# Shaping a minibinder against a Tdi1 domain protein

The target is a Fulvivirgaceae protein containing a Tdi1 domain, of the type VI secretion system immunity family.

Target sequence: MKVKLDELTVKFNNDLSDRLIENWSWLTGMEKKVLLISAIGDLFLTDNVKNVYWLDIGGGELKLVANSIESFEEKLKNIDQLNEWFMINLTTDLRLSDKKLKDGQLYSYKKLPILGGEYTVENFAPMDIEAHFRFTGYIHKQIKNLPDGAEIEIKLVD

Starting binder, 64 residues: MTILVDASYRYHLGPLIEELERSNRASFRLRKAGSDDPGSPRARRQAALDRDRDRPRRPRRLRR

This is the structural model for those sequences.
């Protein structure tokens, strides 16, 4: 394996768990806890019966990925699975770039993939972890019921 | 559809705000990606992963 899990994730304070999913609760519910945060802004969540879910922020999807913490940990040893979840080359390129993360930051999309953003180094910037999930959850909630191809204007207001 | 982004999100939009200021605009227009087309997030994610698999990799040195 060319990369360690520490390079693919960011540290966070477990006390933040509920706040991180708050603007995503329309999809996740509130009865989940954050297990991991990917450096490119996805969440891995567990519930009270130890299912593990991947919250794919780019697509706005919640996917069941393991039926126990133990099974999830075994899947993290599989390089193809790790690459699906963490996009190893993209994450590594970001870490080697001039875009350095401060404590409490991750690489967030400049333009969300659901709105046409690409999975490229140029489409990421460091952002506060809580801000990232708050904003992305807000946007995805607003557009979740729109038809494919719907035109969206994002407008800054005071 | 217009999505309003107020002050509670504004300072968290650093790169986005920088792009709007550069373009001298207060808004921009985007399209919701289709779930079934090659432009979908799922398809673009997979395409990026597939390109990585097709790139030549450096030979590993003897490691053990």
């Amino acid at each position: 394996m060319k990369v360690k899990l520490d390079e693919l994730t960011v540290k966070f304070n477990n006390d933040l768990s509920d706040r991180l999913i708050e603007n995503w609760s329309w999809l996740t519910g509130m009865e989940k806890k954050v297990l991991l945060i990917s450096a490119i802004g996805d969440l891995f969540l567990t519930d009270n019966v130890k299912n593990v879910y991947w919250l794919d922020i780019g697509g706005g999807e919640l996917k069941l990925v393991a039926n126990s913490i133990e099974s999830f940990e075994e899947k993290l040893k599989n390089i193809d699975q790790l690459n699906e979840w963490f996009m190893i080359n993209l994450t590594t390129d970001l870490r080697l770039s001039d875009k350095k993360l401060k404590d409490g930051q991750l690489y967030s999309y400049k333009k969300l993939p659901i709105l046409g953003g690409e999975y490229t180094v140029e489409n990421f910037a460091p952002m506060d972890i809580e801000a990232h999930f708050r904003f992305t959850g807000y946007i995805h909630k607003q557009i979740k019921n729109l038809p494919d191809g719907a035109e969206i204007e994002i407008k800054l207001v005071d | 559809m217009t999505i309003l982004v107020d002050a509670s999100y504004r300072y968290h939009l650093g790169p986005l705000i920088e792009e709007l200021e550069r373009s001298n605009r207060a808004s921009f227009r985007l399209r919701k990606a289709g779930s079934d087309d090659p432009g979908s997030p799922r398809a673009r994610r997979q395409a990026a992963l597939d390109r990585d698999r097709d790139r030549p990799r450096r030979p590993r040195r003897l490691r053990r």

The site includes an exposed target strand from Gly149 to Val157, a neighbouring helix bearing Phe135 and Tyr138, a loop around Ile114, and a partly acidic patch around Asp42, Asp56 and Glu61. All structures and outcomes here are predictions, and nothing has been measured.

Each design is compared with the reference, the best binder so far, and its swaps are kept only if it takes over that role. Swapped residues belong to the binder, and the partners they touch belong to the target.

## The binder's strands and flanking segments

We begin with M1L/Y9L/H12Y/A33F. Binder Met1 rests on target Gln142 and Leu146, Tyr9 on Arg134, Phe135 and Tyr138, His12 on Ala131, and Ala33 on Ile114. The predicted result is parity with the reference. Leu1 reproduces methionine's contacts, Tyr12 and Phe33 touch more of the target, and Leu9 keeps only Tyr138, so gains and losses may cancel.

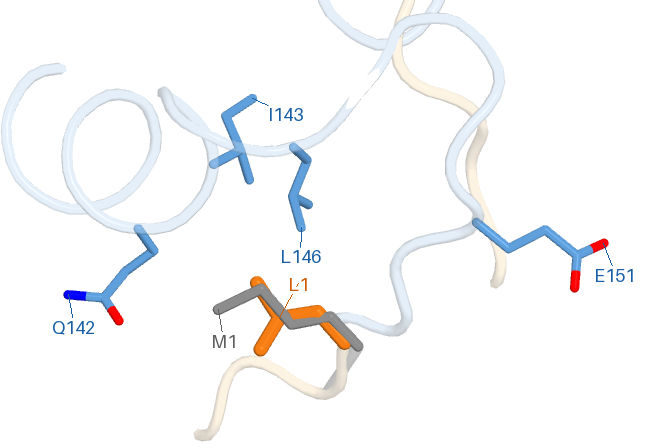
M1L near target Gln142 and Leu146, with the old side chain gray, the new one orange and target residues blue. In every panel, a dashed line is a polar contact in that particular model; the text follows the consensus of the predictions, so the two can differ.

In Y9L/A26Q/R31M/R60V, Tyr9 is swapped again. Binder Ala26 pairs backbones with Leu156, Arg31 hydrogen-bonds to the Gly149 backbone, and Arg60 touches Lys2. The model expects binding to hold. The pose shifts: Gln26 pairs with Ile154, Met31 meets Ile114 and Gly116, and Leu9 and Val60 make little contact. Backbone pairing can accept many side chains, which may explain the tolerance.

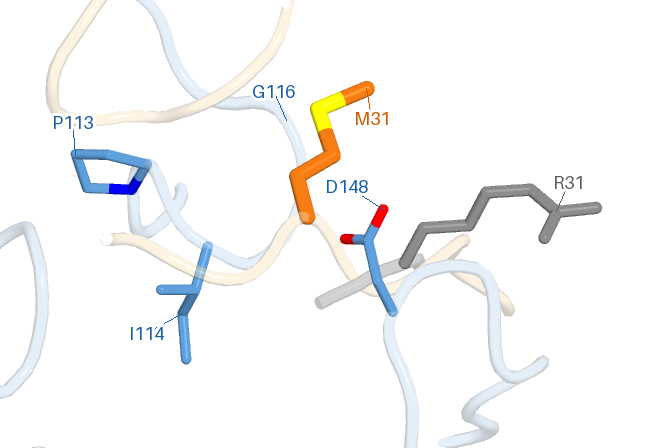
R31M near target Ile114, Gly116 and Asp148, with the old binder overlaid on the new pose.

L13Y/L30V changes a leucine lying on target Phe135 and another against Lys111, Leu115 and Ile154. This binder is predicted to stick better and becomes the reference. Tyr13 stays on Phe135, while Val30 packs against Leu115 and Ile152. Valine's branched side chain favors strands and may steady the pairing, though either swap could be responsible.

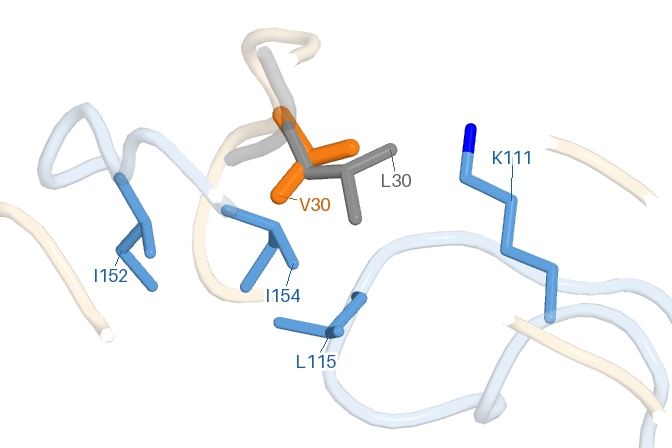
L30V among target Lys111, Leu115, Ile152 and Ile154.

## The binder's third helix and the loop before it

R44I/L49S replaces Arg44, which hydrogen-bonds to the backbone of target Pro113 and Gly117, and Leu49, which rests on Asn83 and Met87. Modelled engagement stays about the same. Ile44 has no lasting partner, Ser49 bonds to the Glu84 backbone, and the pose shifts. New backbone pairing with target Leu156 and Val157 may compensate.

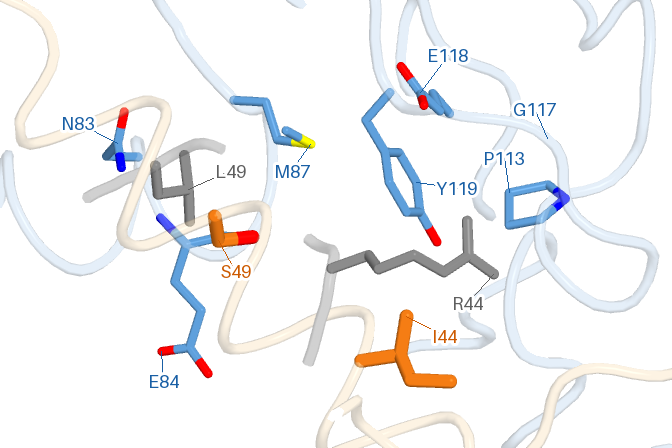
R44I and L49S with target Asn83, Glu84, Met87, Pro113 and Gly117.

Next comes D6G/A7K/A33V/S35L. Binder Asp6 and Ala7 graze Val157 and Asp158, Ala33 sits on Ile114, and Ser35 bonds to Asp148. Compared with the reference, this design shows a predicted loss of affinity. Lys7 gains a salt bridge to Asp158 and Val33 keeps Ile114, but Leu35 leaves Asp148 for Gly59 and Glu61. That lost bond, or a floppy glycine in the strand, may outweigh the bridge.

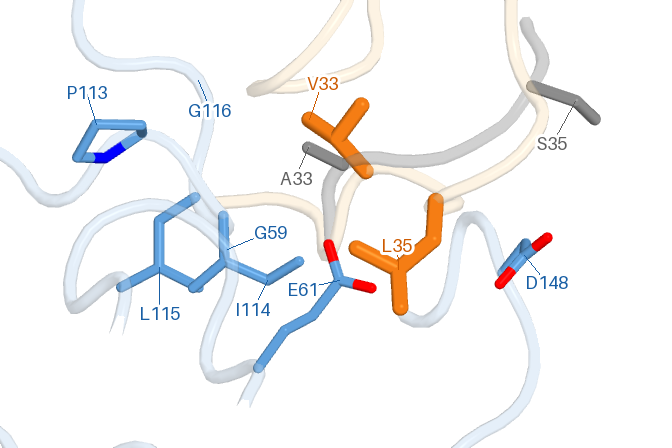
A33V and S35L near target Gly59, Glu61, Ile114 and Asp148.

Before H12D/A33K/D52H/R61M, binder His12 bonds to Arg134, Ala33 touches Ile114, Asp52 touches Asn89, and Arg61 brushes Leu96. The prediction is that binding is down. Yet Asp12 forms a salt bridge with Arg134, Lys33 adds Gly116, and His52 bonds to Asn89. Although binder Ser35 loses its bond to Asp148, the contacts offer no clear explanation.

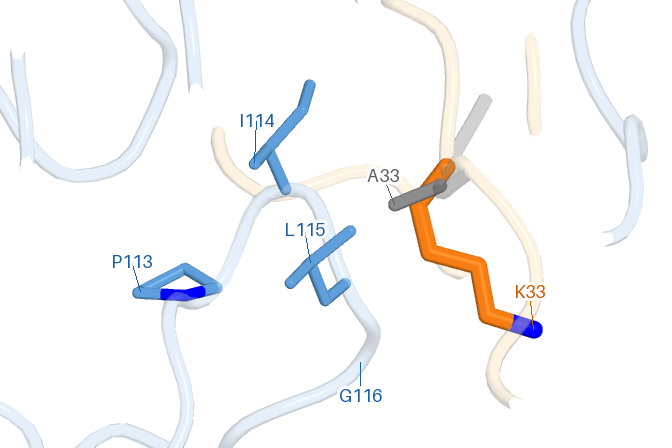
A33K beside the target loop from Pro113 to Gly116.

## The hydrophobic core of the interface and its surroundings

Consider Y9L/L16F/E18R/K32Q. Binder Tyr9 lies on Arg134 and Tyr138, Leu16 only skims Lys110 and Ile154, and Glu18 has no regular partner. Lys32 packs on Ile114 and Leu146 and bonds to nearby backbone. The computed result is a gain, making this the reference. Phe16 packs against Lys110, Lys111 and Phe135, Leu9 adds Phe135, Gln32 bonds around Leu146 and Asp148, and Arg18 stays free. The larger ring at 16 plausibly fills spare room, but its effect is not isolated.

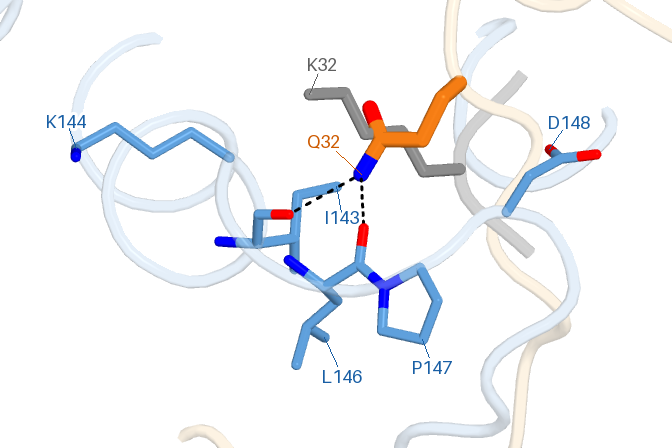
K32Q near target Ile143, Leu146 and Asp148, with the old binder overlaid on the new pose.

R44A/L62I returns to Arg44, which spans the target loop from Pro113 to Tyr119, and changes the unengaged Leu62. The model expects binding to hold steady. Ala44 keeps only Tyr119, and Ile62 remains free. Arginine's hydrogen bonds here seem dispensable, perhaps because water satisfies those groups about as well.

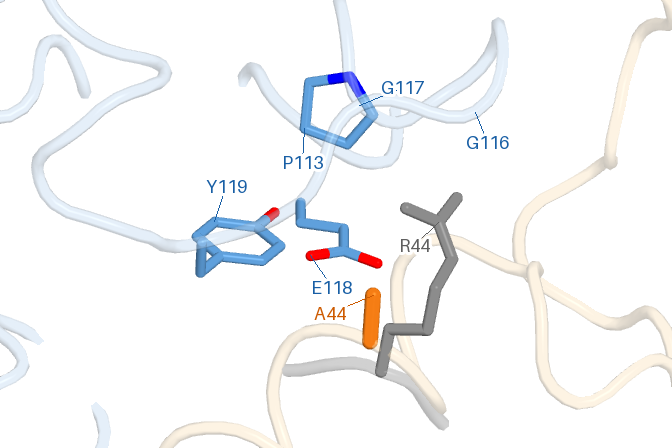
R44A near target Pro113, Gly117 and Tyr119.

V5F/R45D alters Val5, a strand residue against target Phe135 and Leu156, and Arg45, which forms a salt bridge with Asp42 and lies on Trp54, Met87 and Tyr119. This binder is predicted to stick far worse than the reference. Phe5 reaches Tyr138 and Ile139, Asp45 keeps only Tyr119, and the pose shifts. A negative charge likely suits this acidic patch poorly, and the bulky ring may also displace the binder.

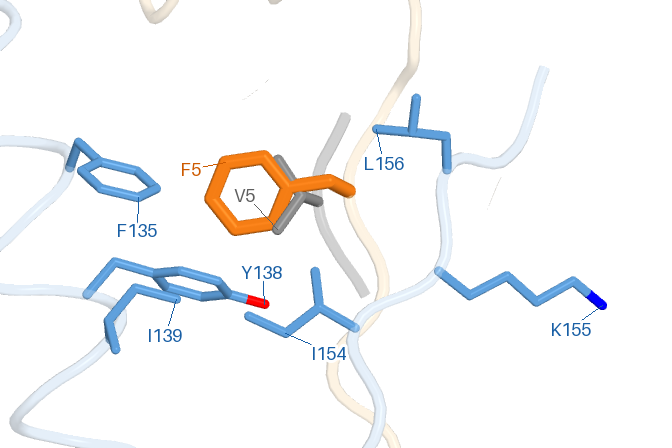
V5F among target Phe135, Tyr138, Ile139 and Leu156.

I3N/F16K/V30N/R55S touches several parts of the site. Binder Ile3 packs on Tyr138 and Gln142, Phe16 on Lys110, Lys111 and Phe135, and Val30 on Ile143 and Ile152, while Arg55 pairs with Asp93. Predicted engagement falls sharply. The binder cannot be placed reliably, so new contacts are unknown. Burying polar groups where greasy ones sat is probably costly, and Lys16 would face target lysines.

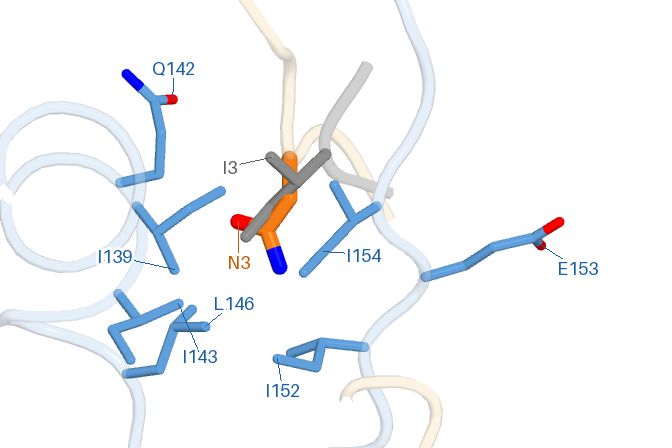
I3N near target Ile139, Gln142, Ile143 and Ile152.

## The binder's loops and the start of its third helix

In R25T/R63K, the old Arg25 forms a salt bridge with target Glu153 but also sits near positive Lys155, and Arg63 has no stable contact. Predicted affinity is essentially unchanged. Thr25 hydrogen-bonds to Glu153 and the Ile154 backbone, while Lys63 stays free. Removing an attraction and a repulsion together may roughly balance.

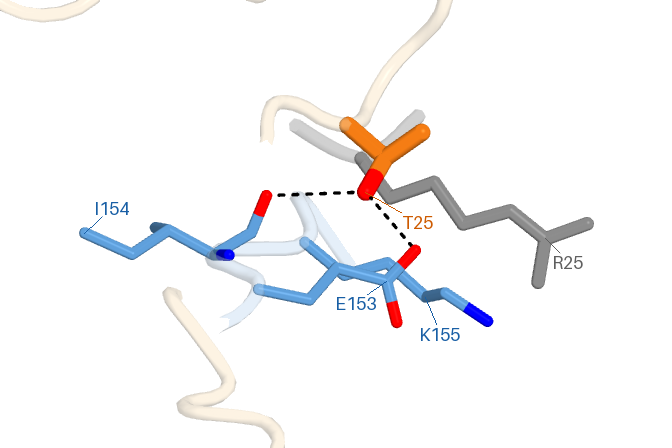
R25T beside target Glu153, Ile154 and Lys155.

Now take N24G/Q32F/R44A/R58F. Binder Asn24 pairs backbones with Leu156, Gln32 bonds around Ile143 to Asp148, Arg44 spans Pro113 to Tyr119, and Arg58 grazes target Met1. The call is that predicted binding is up, and this becomes the reference. Phe32 nestles among Ile114, Ile143, Lys144 and Leu146, Phe58 rests on target Met1, Gly24 lets go, and Ala44 keeps Tyr119. Since R44A previously looked neutral, the ring in that largely hydrophobic pocket is a plausible contributor, though unproven.

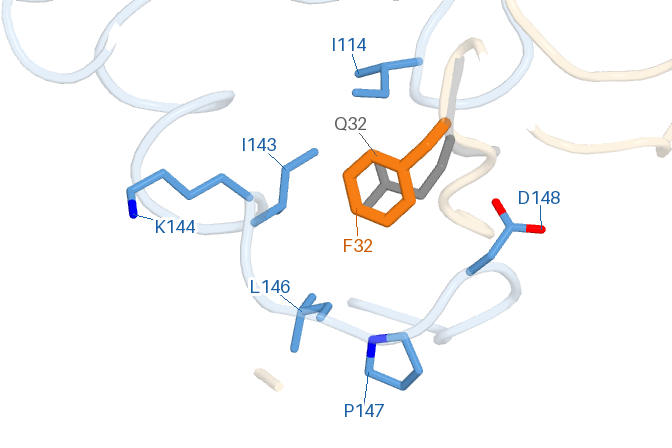
Q32F among target Ile114, Ile143, Lys144 and Leu146.

With I17L/A33S/P41N/R42E, the starting contacts are binder Ile17 on Phe135 and Leu156, Ala33 on Gly59 and Glu61, Pro41 on Gly58, Gly59, Pro113 and Ile114, and Arg42 paired with Glu61. The computed result is a large loss. Leu17 gives up Phe135, Ser33 pairs with the Ile114 backbone, Asn41 bonds to Asp56 and Tyr119, and Glu42 disengages. The new bonds apparently cannot repay the lost packing and salt bridge.

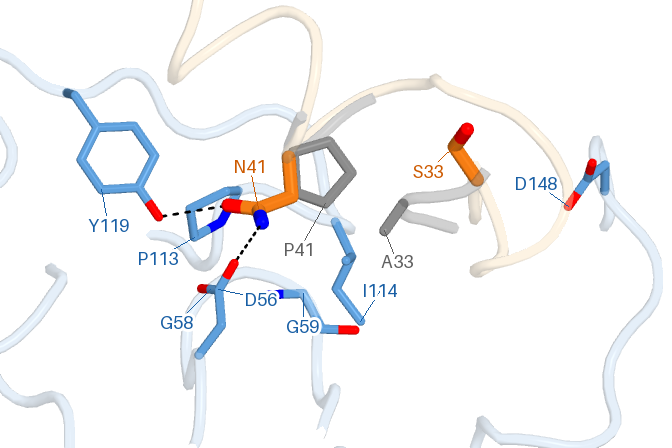
P41N and A33S near target Asp56, Gly59, Ile114 and Tyr119.

R31M/R42L/P59G/R60N replaces Arg31 and Arg42, salt-bridged to target Asp148 and Glu61, along with Pro59, which brushes Ile79, and the free Arg60. The model expects binding to fall. Met31 retains only backbone pairing with Ile114, Leu42 loses contact, and Gly59 and Asn60 of the binder touch little. The lost bridges are the likely cost; when R31M was tolerated earlier, Arg31 had no such bridge.

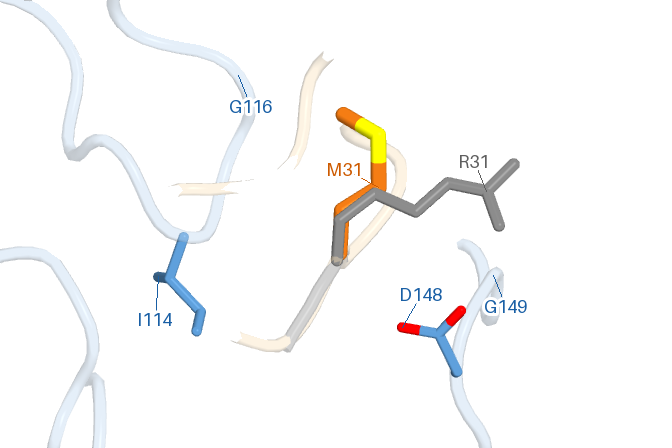
R31M near target Ile114, Asp148 and Gly149.

P41L/D52E changes Pro41, tucked between target Gly58 and Ile114, and Asp52, hydrogen-bonded to Asn89. This binder is expected to stick far worse than the reference. Leu41 trades Gly58 for Tyr119, Glu52 adds Met87 and Leu90, and binder Arg31 loses its Asp148 bridge. Proline's compact, rigid ring may help seat the helix, which would fit P41N too, but neither swap is tested alone.

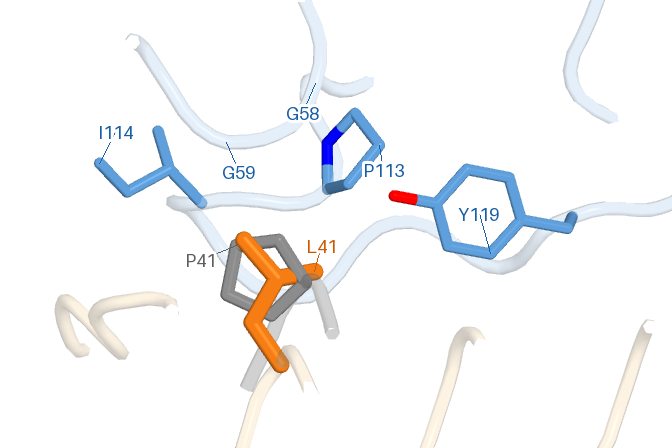
P41L among target Gly58, Gly59, Pro113, Ile114 and Tyr119.

## Along the target's exposed strand

In V5G/Y13Q/E19Y/R51K, binder Val5 starts out paired with Lys155 and Val157 and packed on Leu156. Tyr13 skims Met127, Glu19 touches Lys110, and Arg51 bonds to the Tyr119 backbone. Modelled engagement wanes greatly. Gly5 loses the pairing and packing, Gln13 still only skims Met127, and Tyr19 and Lys51 disengage. Glycine is a poor strand former and probably loosens this end of the sheet.

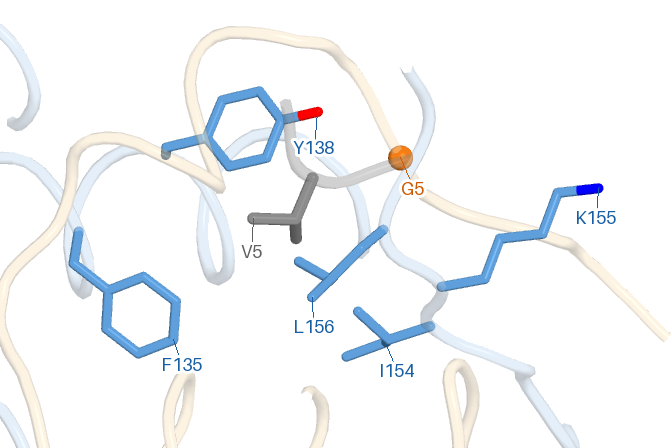
V5G near target Phe135, Tyr138, Lys155 and Leu156.

R10K/R25S swaps Arg10, which grazes target Leu156, and Arg25, which sits near the like-charged Lys111. Against the reference, the design shows a predicted loss of affinity. Lys10 gains a salt bridge to Asp158 and Ser25 bonds to Glu153, while binder Leu4 and Leu49 lose some packing. These contacts do not readily account for the decline.

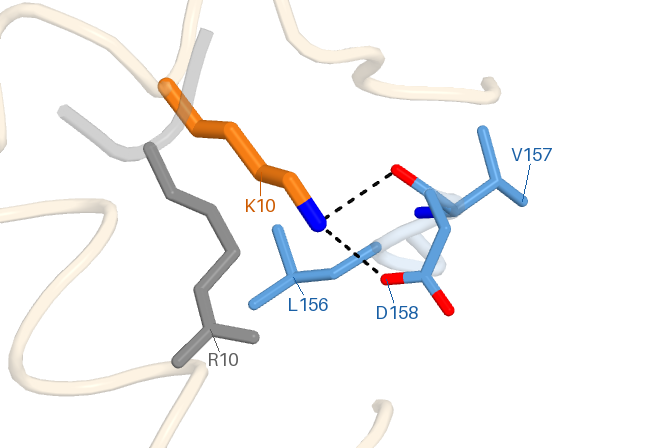
R10K near target Leu156, Val157 and Asp158.

## What the target wants from a binder

The best design carries Y9L/L13Y/L16F/E18R/N24G/L30V/K32F/R44A/R58F. It has a confidently modelled interface and is predicted to bind far better than the starting binder.

Its sequence: MTILVDASLRYHYGPFIRELERSGRASFRVRFAGSDDPGSPRAARQAALDRDRDRPRFPRRLRR

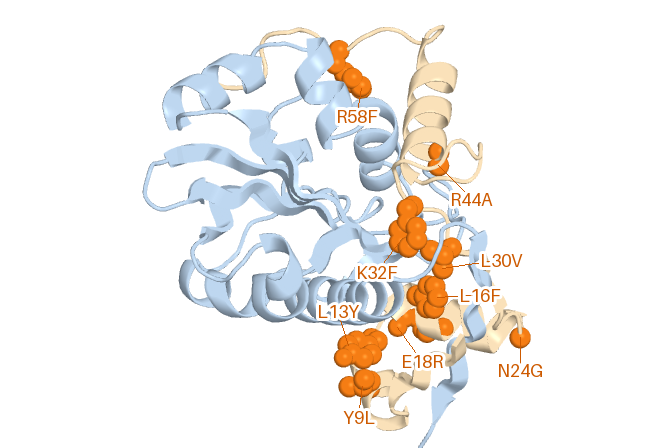
The final complex, with the target pale blue, the binder pale orange and side chains that differ from the start as orange spheres.

Because swaps come in groups, the lessons for single positions are inferences. The predictions favor backbone pairing along target Gly149 to Val157, supported by branched hydrophobic side chains at binder positions 3, 5 and 30. They favor an aromatic ring at 16 and isoleucine at 17 near target Phe135, and another ring at 32 between target Ile114 and Leu146.

They also favor keeping binder Pro41, along with arginines at 31 for target Asp148, 42 for Glu61, and 45 for Asp42 and Asp56. Binder position 44 can be small.

The things to avoid are polar side chains in the hydrophobic core, glycine or a bulky ring at binder position 5, and acidic residues at 42 or 45. An added salt bridge or hydrogen bond at the rim is no assurance of better predicted binding.